Student: The target is a predicted transcriptional regulator from Pseudomonadota, possibly one domain of it: MHPKNTTLIDKKALLAMIPLAERAIDRLEKEGQFPRRMALTNYKVAWDLAEVEAWIESRRGGKAHRPGN

The starting design is a 92-residue minibinder: MLYKELKKKKLSEEDEIRIEIALHQAAKYILMGKDPRKKAVMFFEDAKEDPKVLKRILKYARKSAEVIKKKSKMSIGEFIRELQKVRKELLQ

Modelled complex:
């Protein structure tokens, strides 16, 4: 099995990048709207930094889909 | 008073997430000595079209920047709660 060339960030680093409520992150992940966390141990999780950065970039430049424009 | 335009627009959860990202990214730019307006409009384009929205995001981005400066003096839970407080105030 080949190791991935990834940078992993813990929850602290994640929330420093996007200060969402933890329950919002949980909901977004469940809905497939946020990068999935990786379980490193029974009580330690991480995210792929590149996936989080791509997610943040996906939020830039987006056109607002608003009623009553 | 300025946040009322955000509330009057009946923001979706998606728009609130964009605002939260804009807030935090602008706060990081403030700490780097870079122009926070670029990040605010990058992640919430309504701020490009509405100076009141931009001004409000930047006001609270400065507050978030102060919280980030004090990160080493807080537990992770306290830090997260302080950042979330700023976000909540912005969206009120």
């Amino acid at each position: 099995m080949h190791p991935k060339n990834t940078t992993l960030i813990d929850k602290k680093a994640l929330l420093a990048m996007i200060p969402l409520a933890e329950r919002a992150i949980d909901r977004l992940e469940k809905e497939g709207q946020f990068p999935r966390r990786m379980a490193l141990t029974n009580y330690k999780v991480a995210w792929d930094l590149a996936e989080v950065e791509a997610w943040i970039e996906s939020r830039r430049g987006g056109k607002a889909h608003r009623p009553g424009n | 008073m300025l946040y009322k335009e955000l509330k009057k627009k009946k923001l979706s959860e998606e728009d609130e997430i964009r605002i939260e990202i804009a807030l935090h990214q602008a706060a990081k730019y403030i700490l780097m000595g870079k122009d926070p307006r670029k990040k605010a409009v990058m992640f919430f384009e309504d701020a490009k079209e509405d100076p009141k929205v931009l001004k409000r995001i930047l006001k609270y981005a400065r507050k978030s920047a102060e919280v980030i400066k004090k990160k080493s003096k807080m537990s992770i839970g306290e830090f997260i709660r302080e950042l979330q407080k700023v976000r909540k105030e912005l969206l009120q």

Where do they meet?

Tutor: Along two stretches of the target. Around target Leu15 to Leu20, the binder rests Glu20, His24, Phe79, Ile80 and Leu83 on a largely nonpolar surface. Around target Trp55 to Arg60, it places Ile21, Met42 and Phe43. Binder Glu13 and Glu14 form salt bridges with target Arg27 and Arg59, respectively. All structures and binding changes here are computed, not measured.

Student: Each round builds on the best design so far, the baseline. Does L11H+E14Y+K71E improve binding?

Tutor: No, predicted binding declines, and the model cannot place the binder reliably. Of these binder residues, only Glu14 has a steady contact in the baseline. Tyrosine cannot replace its salt bridge to target Arg59, a plausible cost, though the swaps are not separated.

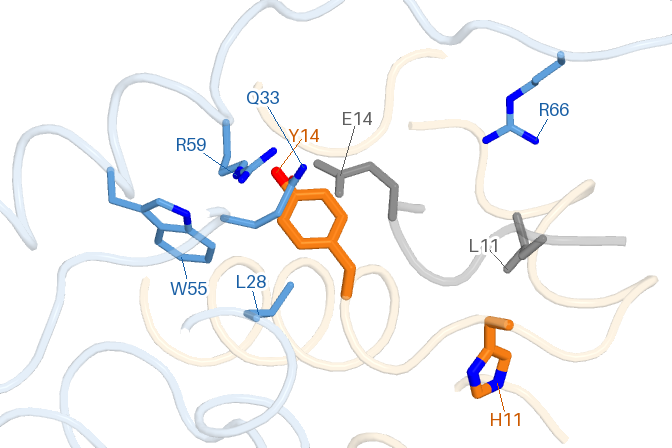
E14Y+L11H overlaid on the baseline pose near target Leu28, Trp55 and Arg59, with old side chains gray, new ones orange and target residues blue. The close-ups each come from a single predicted structure, whose polar contacts are dashed; the text counts only contacts that most of the models share.

Student: Does D15Y+H24F+R87S damage binding?

Tutor: It does; predicted binding suffers, with no dependable pose. Binder His24 hydrogen-bonds to the backbone of target Ala16, which phenylalanine's ring cannot do. That makes H24F the main suspect, since binder Asp15 and Arg87 make little or no contact.

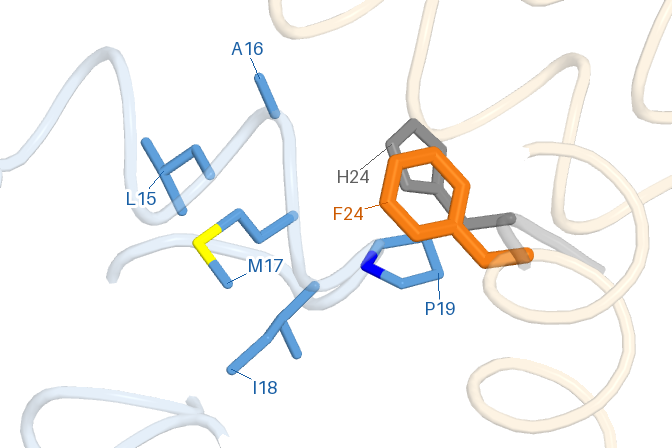
H24F beside target Ala16, Met17 and Pro19.

Student: Does E13Q+K28N bind more tightly than the baseline?

Tutor: No, less tightly in the prediction, and its placement is uncertain. Glutamine removes the charge that pairs binder Glu13 with target Arg27. Binder Lys28 has no steady partner here, so the salt bridge is the likelier loss.

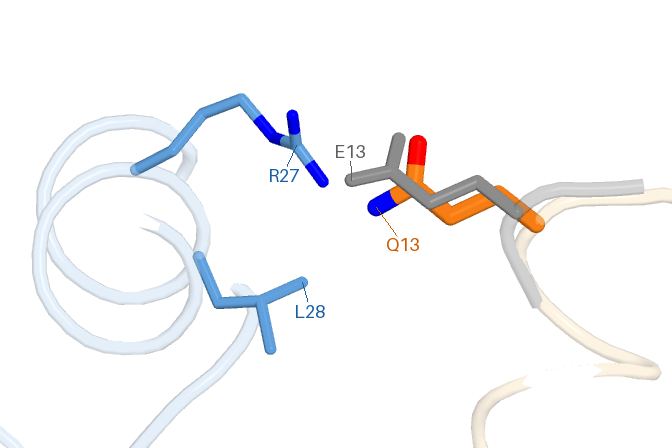
E13Q beside target Arg27 and Leu28.

Student: Does L11I+D15V+L83K help or hurt?

Tutor: It hurts predicted binding, and no clear pose emerges. Binder Leu83 lies against target Pro19, while the other two positions lack steady contacts. A charged lysine probably suits that nonpolar ring poorly.

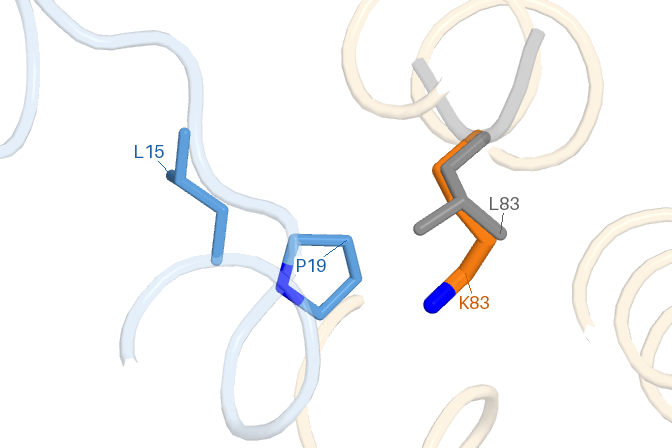
L83K overlaid on the baseline pose near target Leu15 and Pro19.

Student: Would I76R make a stronger or weaker binder?

Tutor: Much stronger, by prediction, and it becomes the baseline. Binder Ile76 leans on target Lys12; arginine instead lies along target Leu15 and hydrogen-bonds to the backbones of Leu15, Ile18 and Leu20. Its guanidinium group is well suited to backbone carbonyls, which likely explains the gain. The pose also shifts, bringing binder Ile21 onto target Pro19 and costing binder Gln84 its bond to target Leu20.

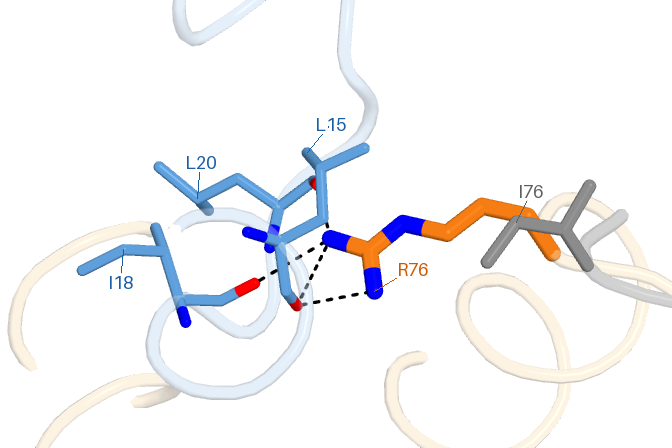
I76R beside target Leu15, Ile18 and Leu20, with the old binder overlaid on the new pose.

Student: Does R76W bind more tightly or more loosely?

Tutor: Far more loosely, the model predicts, without settling on a pose. Tryptophan is bulky and rigid, and probably cannot fit where binder Arg76 reaches the target backbone.

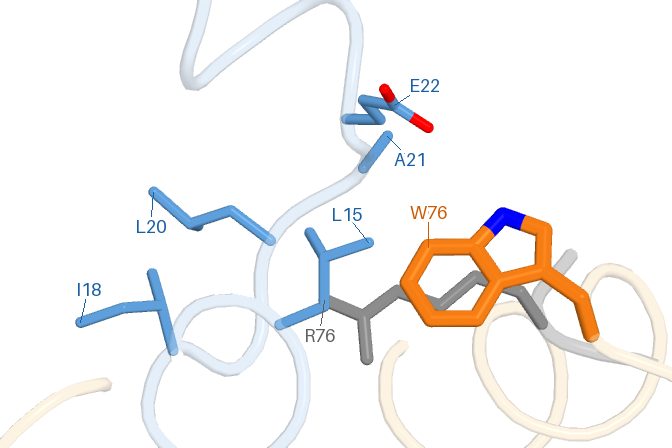
R76W overlaid on the baseline pose near target Leu15, Ile18 and Leu20.

Student: Does I21M+Q25L improve on the baseline?

Tutor: No, predicted binding declines sharply. Binder Ile21 nestles among target Pro19, Trp55 and Arg59, and binder Gln25 meets target Ile56. Either swap could upset that fit, but there is no trustworthy pose to show which.

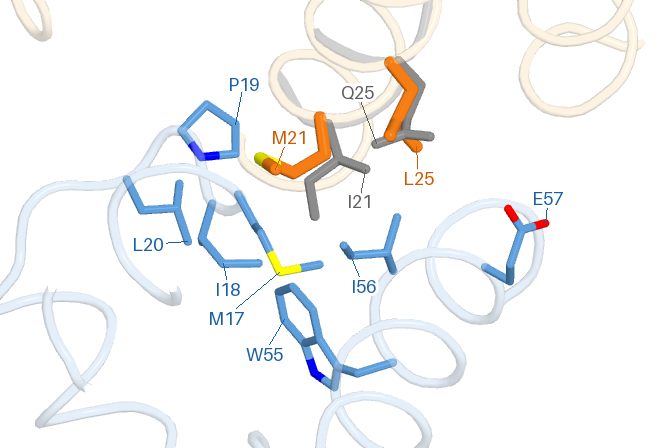
I21M+Q25L overlaid on the baseline pose near target Pro19, Trp55 and Ile56.

Student: Is K28D+R76K damaging?

Tutor: It is; modelled binding suffers badly, and the pose is unresolved. Lysine keeps binder Arg76's charge but lacks its broad, flat array of hydrogen-bond donors, so charge alone may be insufficient. Binder Lys28 only grazes target Ala16, though aspartate there could also contribute.

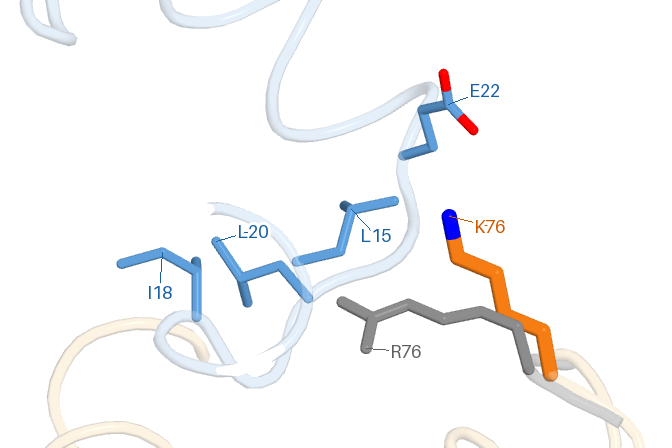
R76K overlaid on the baseline pose near target Leu15, Ile18 and Leu20.

Student: Does I21W bind more tightly?

Tutor: No, far less tightly by prediction, with no convincing placement. The space that binder Ile21 fills between target Pro19, Trp55 and Arg59 is probably too small for an indole ring.

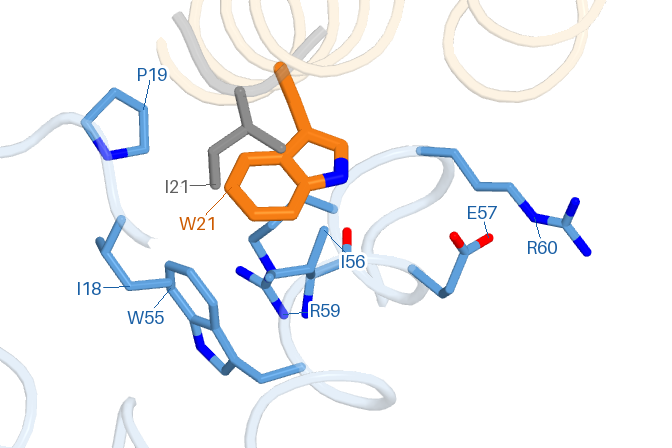
I21W overlaid on the baseline pose near target Pro19, Trp55 and Arg59.

Student: Does E13R+M42L+R76I help or hurt?

Tutor: It hurts greatly in the model, leaving the pose in doubt. Isoleucine cannot make binder Arg76's hydrogen bonds, and E13R puts a positive charge near target Arg27. Both are plausible costs, while the effect of replacing binder Met42 against target Arg60 is unclear.

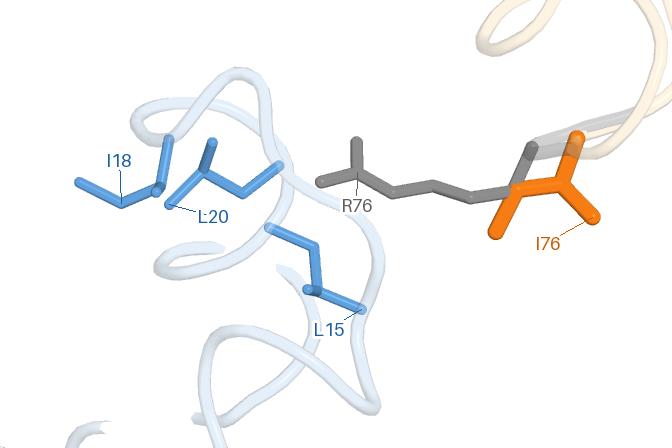
R76I overlaid on the baseline pose near target Leu15, Ile18 and Leu20.

Student: With I21L+F43W, is the binder stronger or weaker?

Tutor: Stronger, as predicted, and both swaps carry forward. Binder Leu21 keeps isoleucine's partners, while the larger Trp43 adds target Ile56 to its contacts with Arg59 and Arg60. Binder Arg18 gains a hydrogen bond to target Arg60's backbone, as do binder His24 and Lys28 to target Ala16's. The pair seems to seat the binder more snugly.

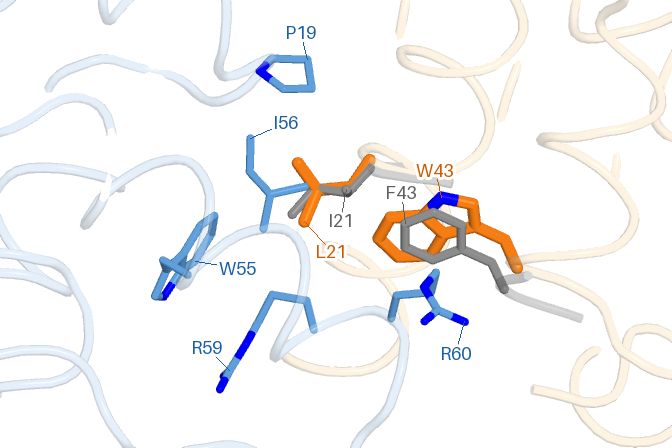
I21L+F43W beside target Pro19, Trp55, Ile56, Arg59 and Arg60.

Student: Is binding tighter or looser with E13R+I80L?

Tutor: Far looser, the prediction says. Binder Arg13 finds a salt bridge with target Glu31, but faces the like charge of target Arg27, glutamate's former partner. Binder Leu80 retains target Pro19 and Leu20 and adds Ala21, so the charge reversal looks the likelier cause.

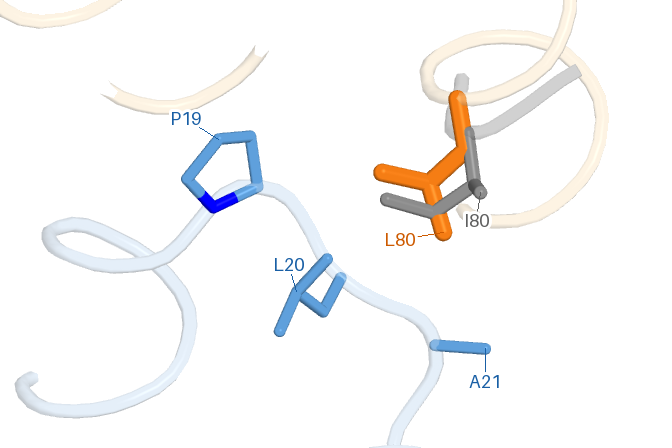
I80L beside target Pro19, Leu20 and Ala21.

Student: Does H24F+K28I+K71I improve binding?

Tutor: No, computed binding falls steeply, and no reliable arrangement appears. Binder His24 and Lys28 both hydrogen-bond to target Ala16's backbone, and their nonpolar replacements cannot. Binder Lys71 merely brushes the target, so lost hydrogen bonding may matter more, though no swap is isolated.

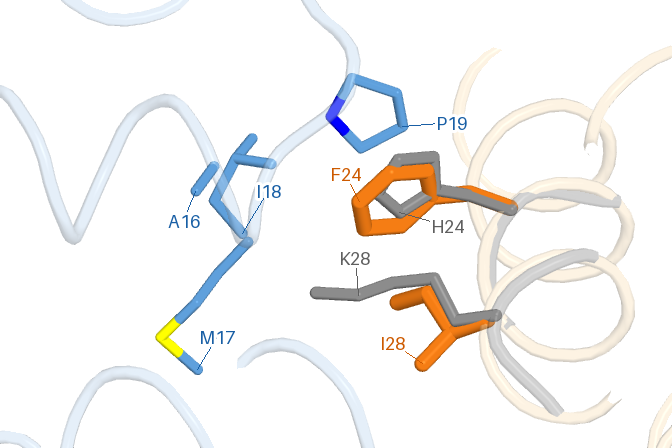
H24F+K28I overlaid on the baseline pose near target Ala16, Met17 and Pro19.

Student: Does W43F+V86I do damage?

Tutor: It does; predicted binding suffers heavily. Binder Phe43 loses tryptophan's contact with target Ile56, and hydrogen bonds to target Ala16 and Arg60, from binder Lys28 and Met42, disappear. Binder position 86 has no steady contact either way, which points to the smaller ring.

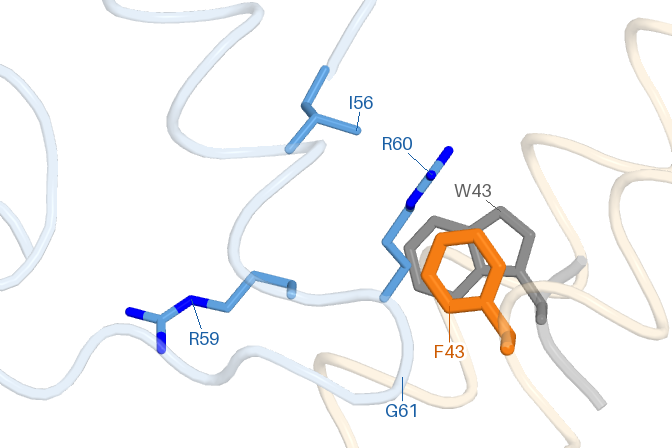
W43F beside target Ile56, Arg59 and Arg60.

Student: Does E20D+K28L+R76H bind more tightly than the baseline?

Tutor: Yes, more tightly in the model, and all three swaps join the baseline. Binder Asp20 stays on target Pro19, while binder Leu28 gives up the bond to target Ala16. Binder His76 still touches target Leu15 but hydrogen-bonds only to Leu20's backbone. Binder His24 gains contact with target Met17, and binder Leu83 with target Pro19. Better packing may offset the lost bonds, but the contacts do not clearly explain the gain.

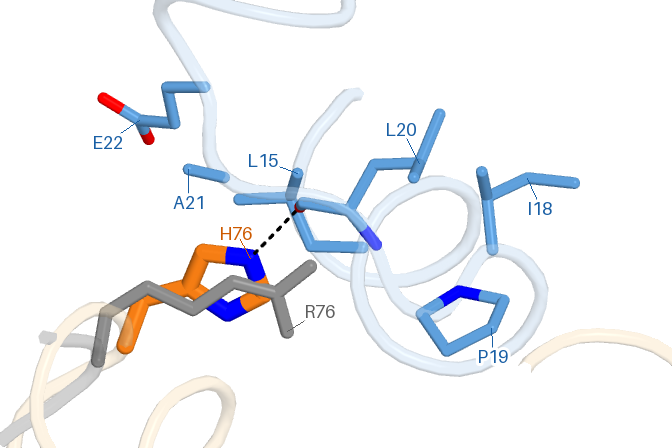
R76H beside target Leu15, Ile18 and Leu20.

Student: Does Y3L+M42R+H76R help or hurt?

Tutor: Neither, by prediction, so the baseline stays. Binder Arg76 regains its bonds to target Leu15 and Ile18, but binder Asp20 leaves target Pro19. Binder Arg42 pairs with target Glu57 while sitting near the like charge of target Arg60. These effects may cancel; binder position 3 has no steady contact.

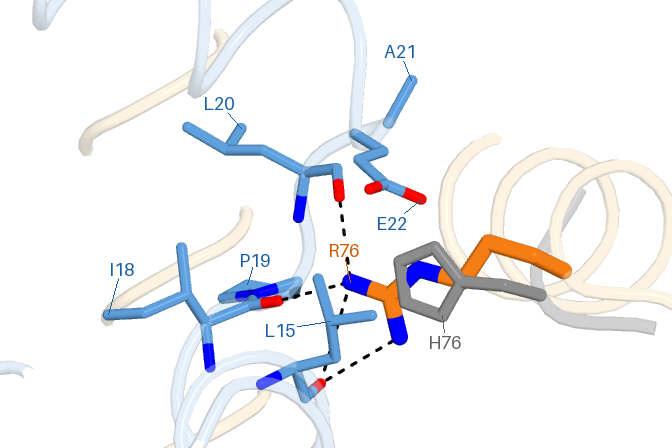
H76R beside target Leu15, Ile18, Pro19 and Leu20.

Student: Would R18D+K71N+I80T be stronger or weaker?

Tutor: Weaker, in the prediction. Binder Asp18 and Glu14 form salt bridges with target Arg59, but binder Arg18's bonds to the backbone of target Arg59 and Arg60 are gone. Binder Asn71 scarcely reaches target Ala16, and binder Thr80 loses target Pro19. The new charge pairs apparently cannot repay those losses.

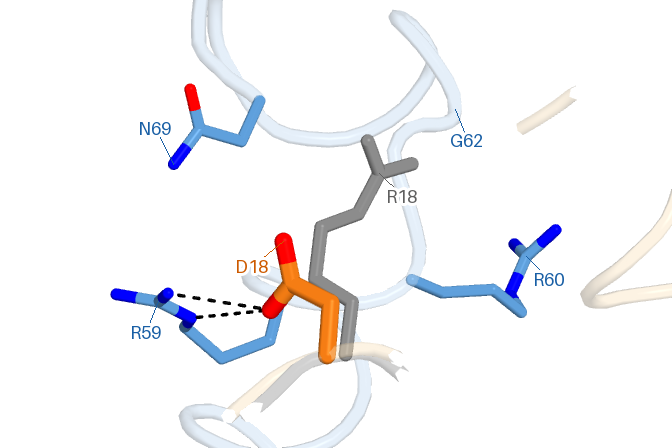
R18D beside target Arg59 and Arg60.

Student: Does K4L+M42Q+H76R bind more tightly or more loosely?

Tutor: Neither; it is expected to bind about as well, and the baseline stands. Binder Gln42 trades packing against target Arg60 for a backbone hydrogen bond, and binder position 4 has no steady partner. Binder Arg76 again adds backbone bonds while Asp20 loses target Pro19, suggesting histidine and arginine serve similarly here.

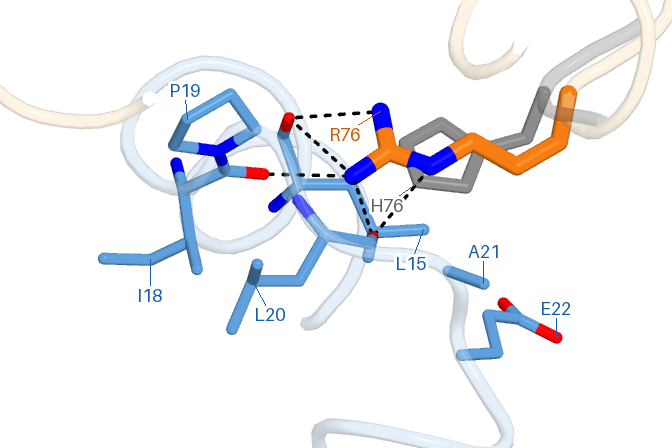
H76R beside target Leu15, Ile18, Pro19 and Leu20.

Student: Does E13D+W43Y improve binding?

Tutor: No, predicted binding declines. The shorter binder Asp13 no longer reaches target Arg27. Binder Tyr43 hydrogen-bonds to target Ile56's backbone and stays against Arg60, but loses tryptophan's packing with Ile56 and Arg59. Either loss could outweigh the salt bridges gained with target Glu57 and Arg59.

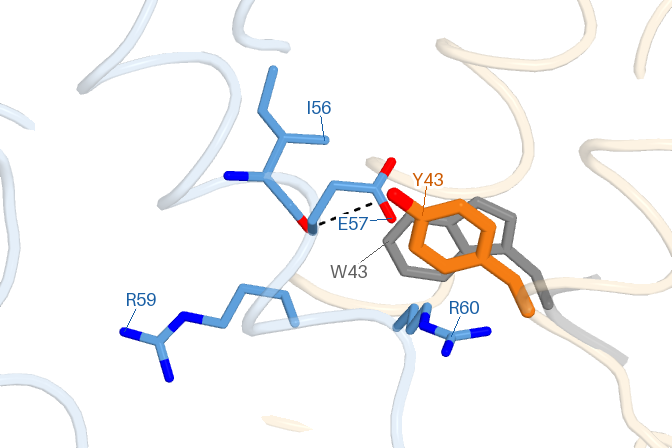
W43Y beside target Ile56, Glu57, Arg59 and Arg60.

Student: Which design ranks best overall?

Tutor: The one carrying E20D+I21L+K28L+F43W+I76H, which has a confidently modelled interface and is predicted to bind far better than the start: MLYKELKKKKLSEEDEIRIDLALHQAALYILMGKDPRKKAVMWFEDAKEDPKVLKRILKYARKSAEVIKKKSKMSHGEFIRELQKVRKELLQ

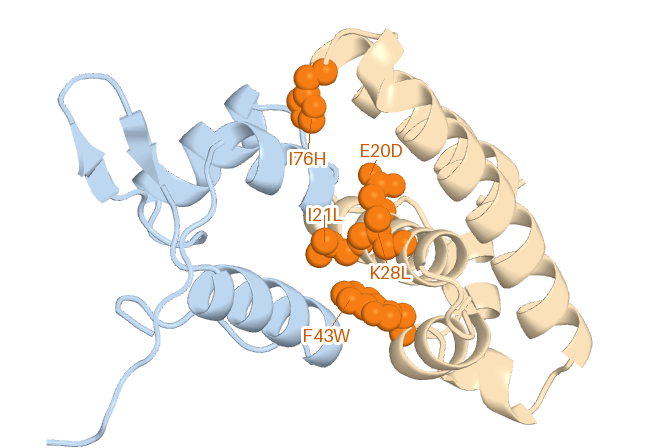
The whole final complex, with the target pale blue, the binder pale orange and side chains that differ from the start as orange spheres.

Student: What does this target want from a binder?

Tutor: The predictions favor histidine or arginine at binder position 76, lying against target Leu15 and hydrogen-bonding to the backbone at Leu20. They favor a medium aliphatic residue such as leucine at binder position 21, between target Pro19 and Trp55, and tryptophan at binder position 43, spanning target Ile56, Arg59 and Arg60.

Combined swaps suggest, less firmly, keeping binder Glu13 for target Arg27, binder Arg18 and His24 for bonds to the target backbone, and nonpolar binder residues at 80 and 83 over target Pro19. Binder position 42 appears tolerant.

On the binder, the predictions argue most directly against tryptophan at 21 or 76. They also caution against removing, reversing or shortening the acidic side chain at 13, phenylalanine at 24, a smaller ring at 43, and lysine at 76 or 83.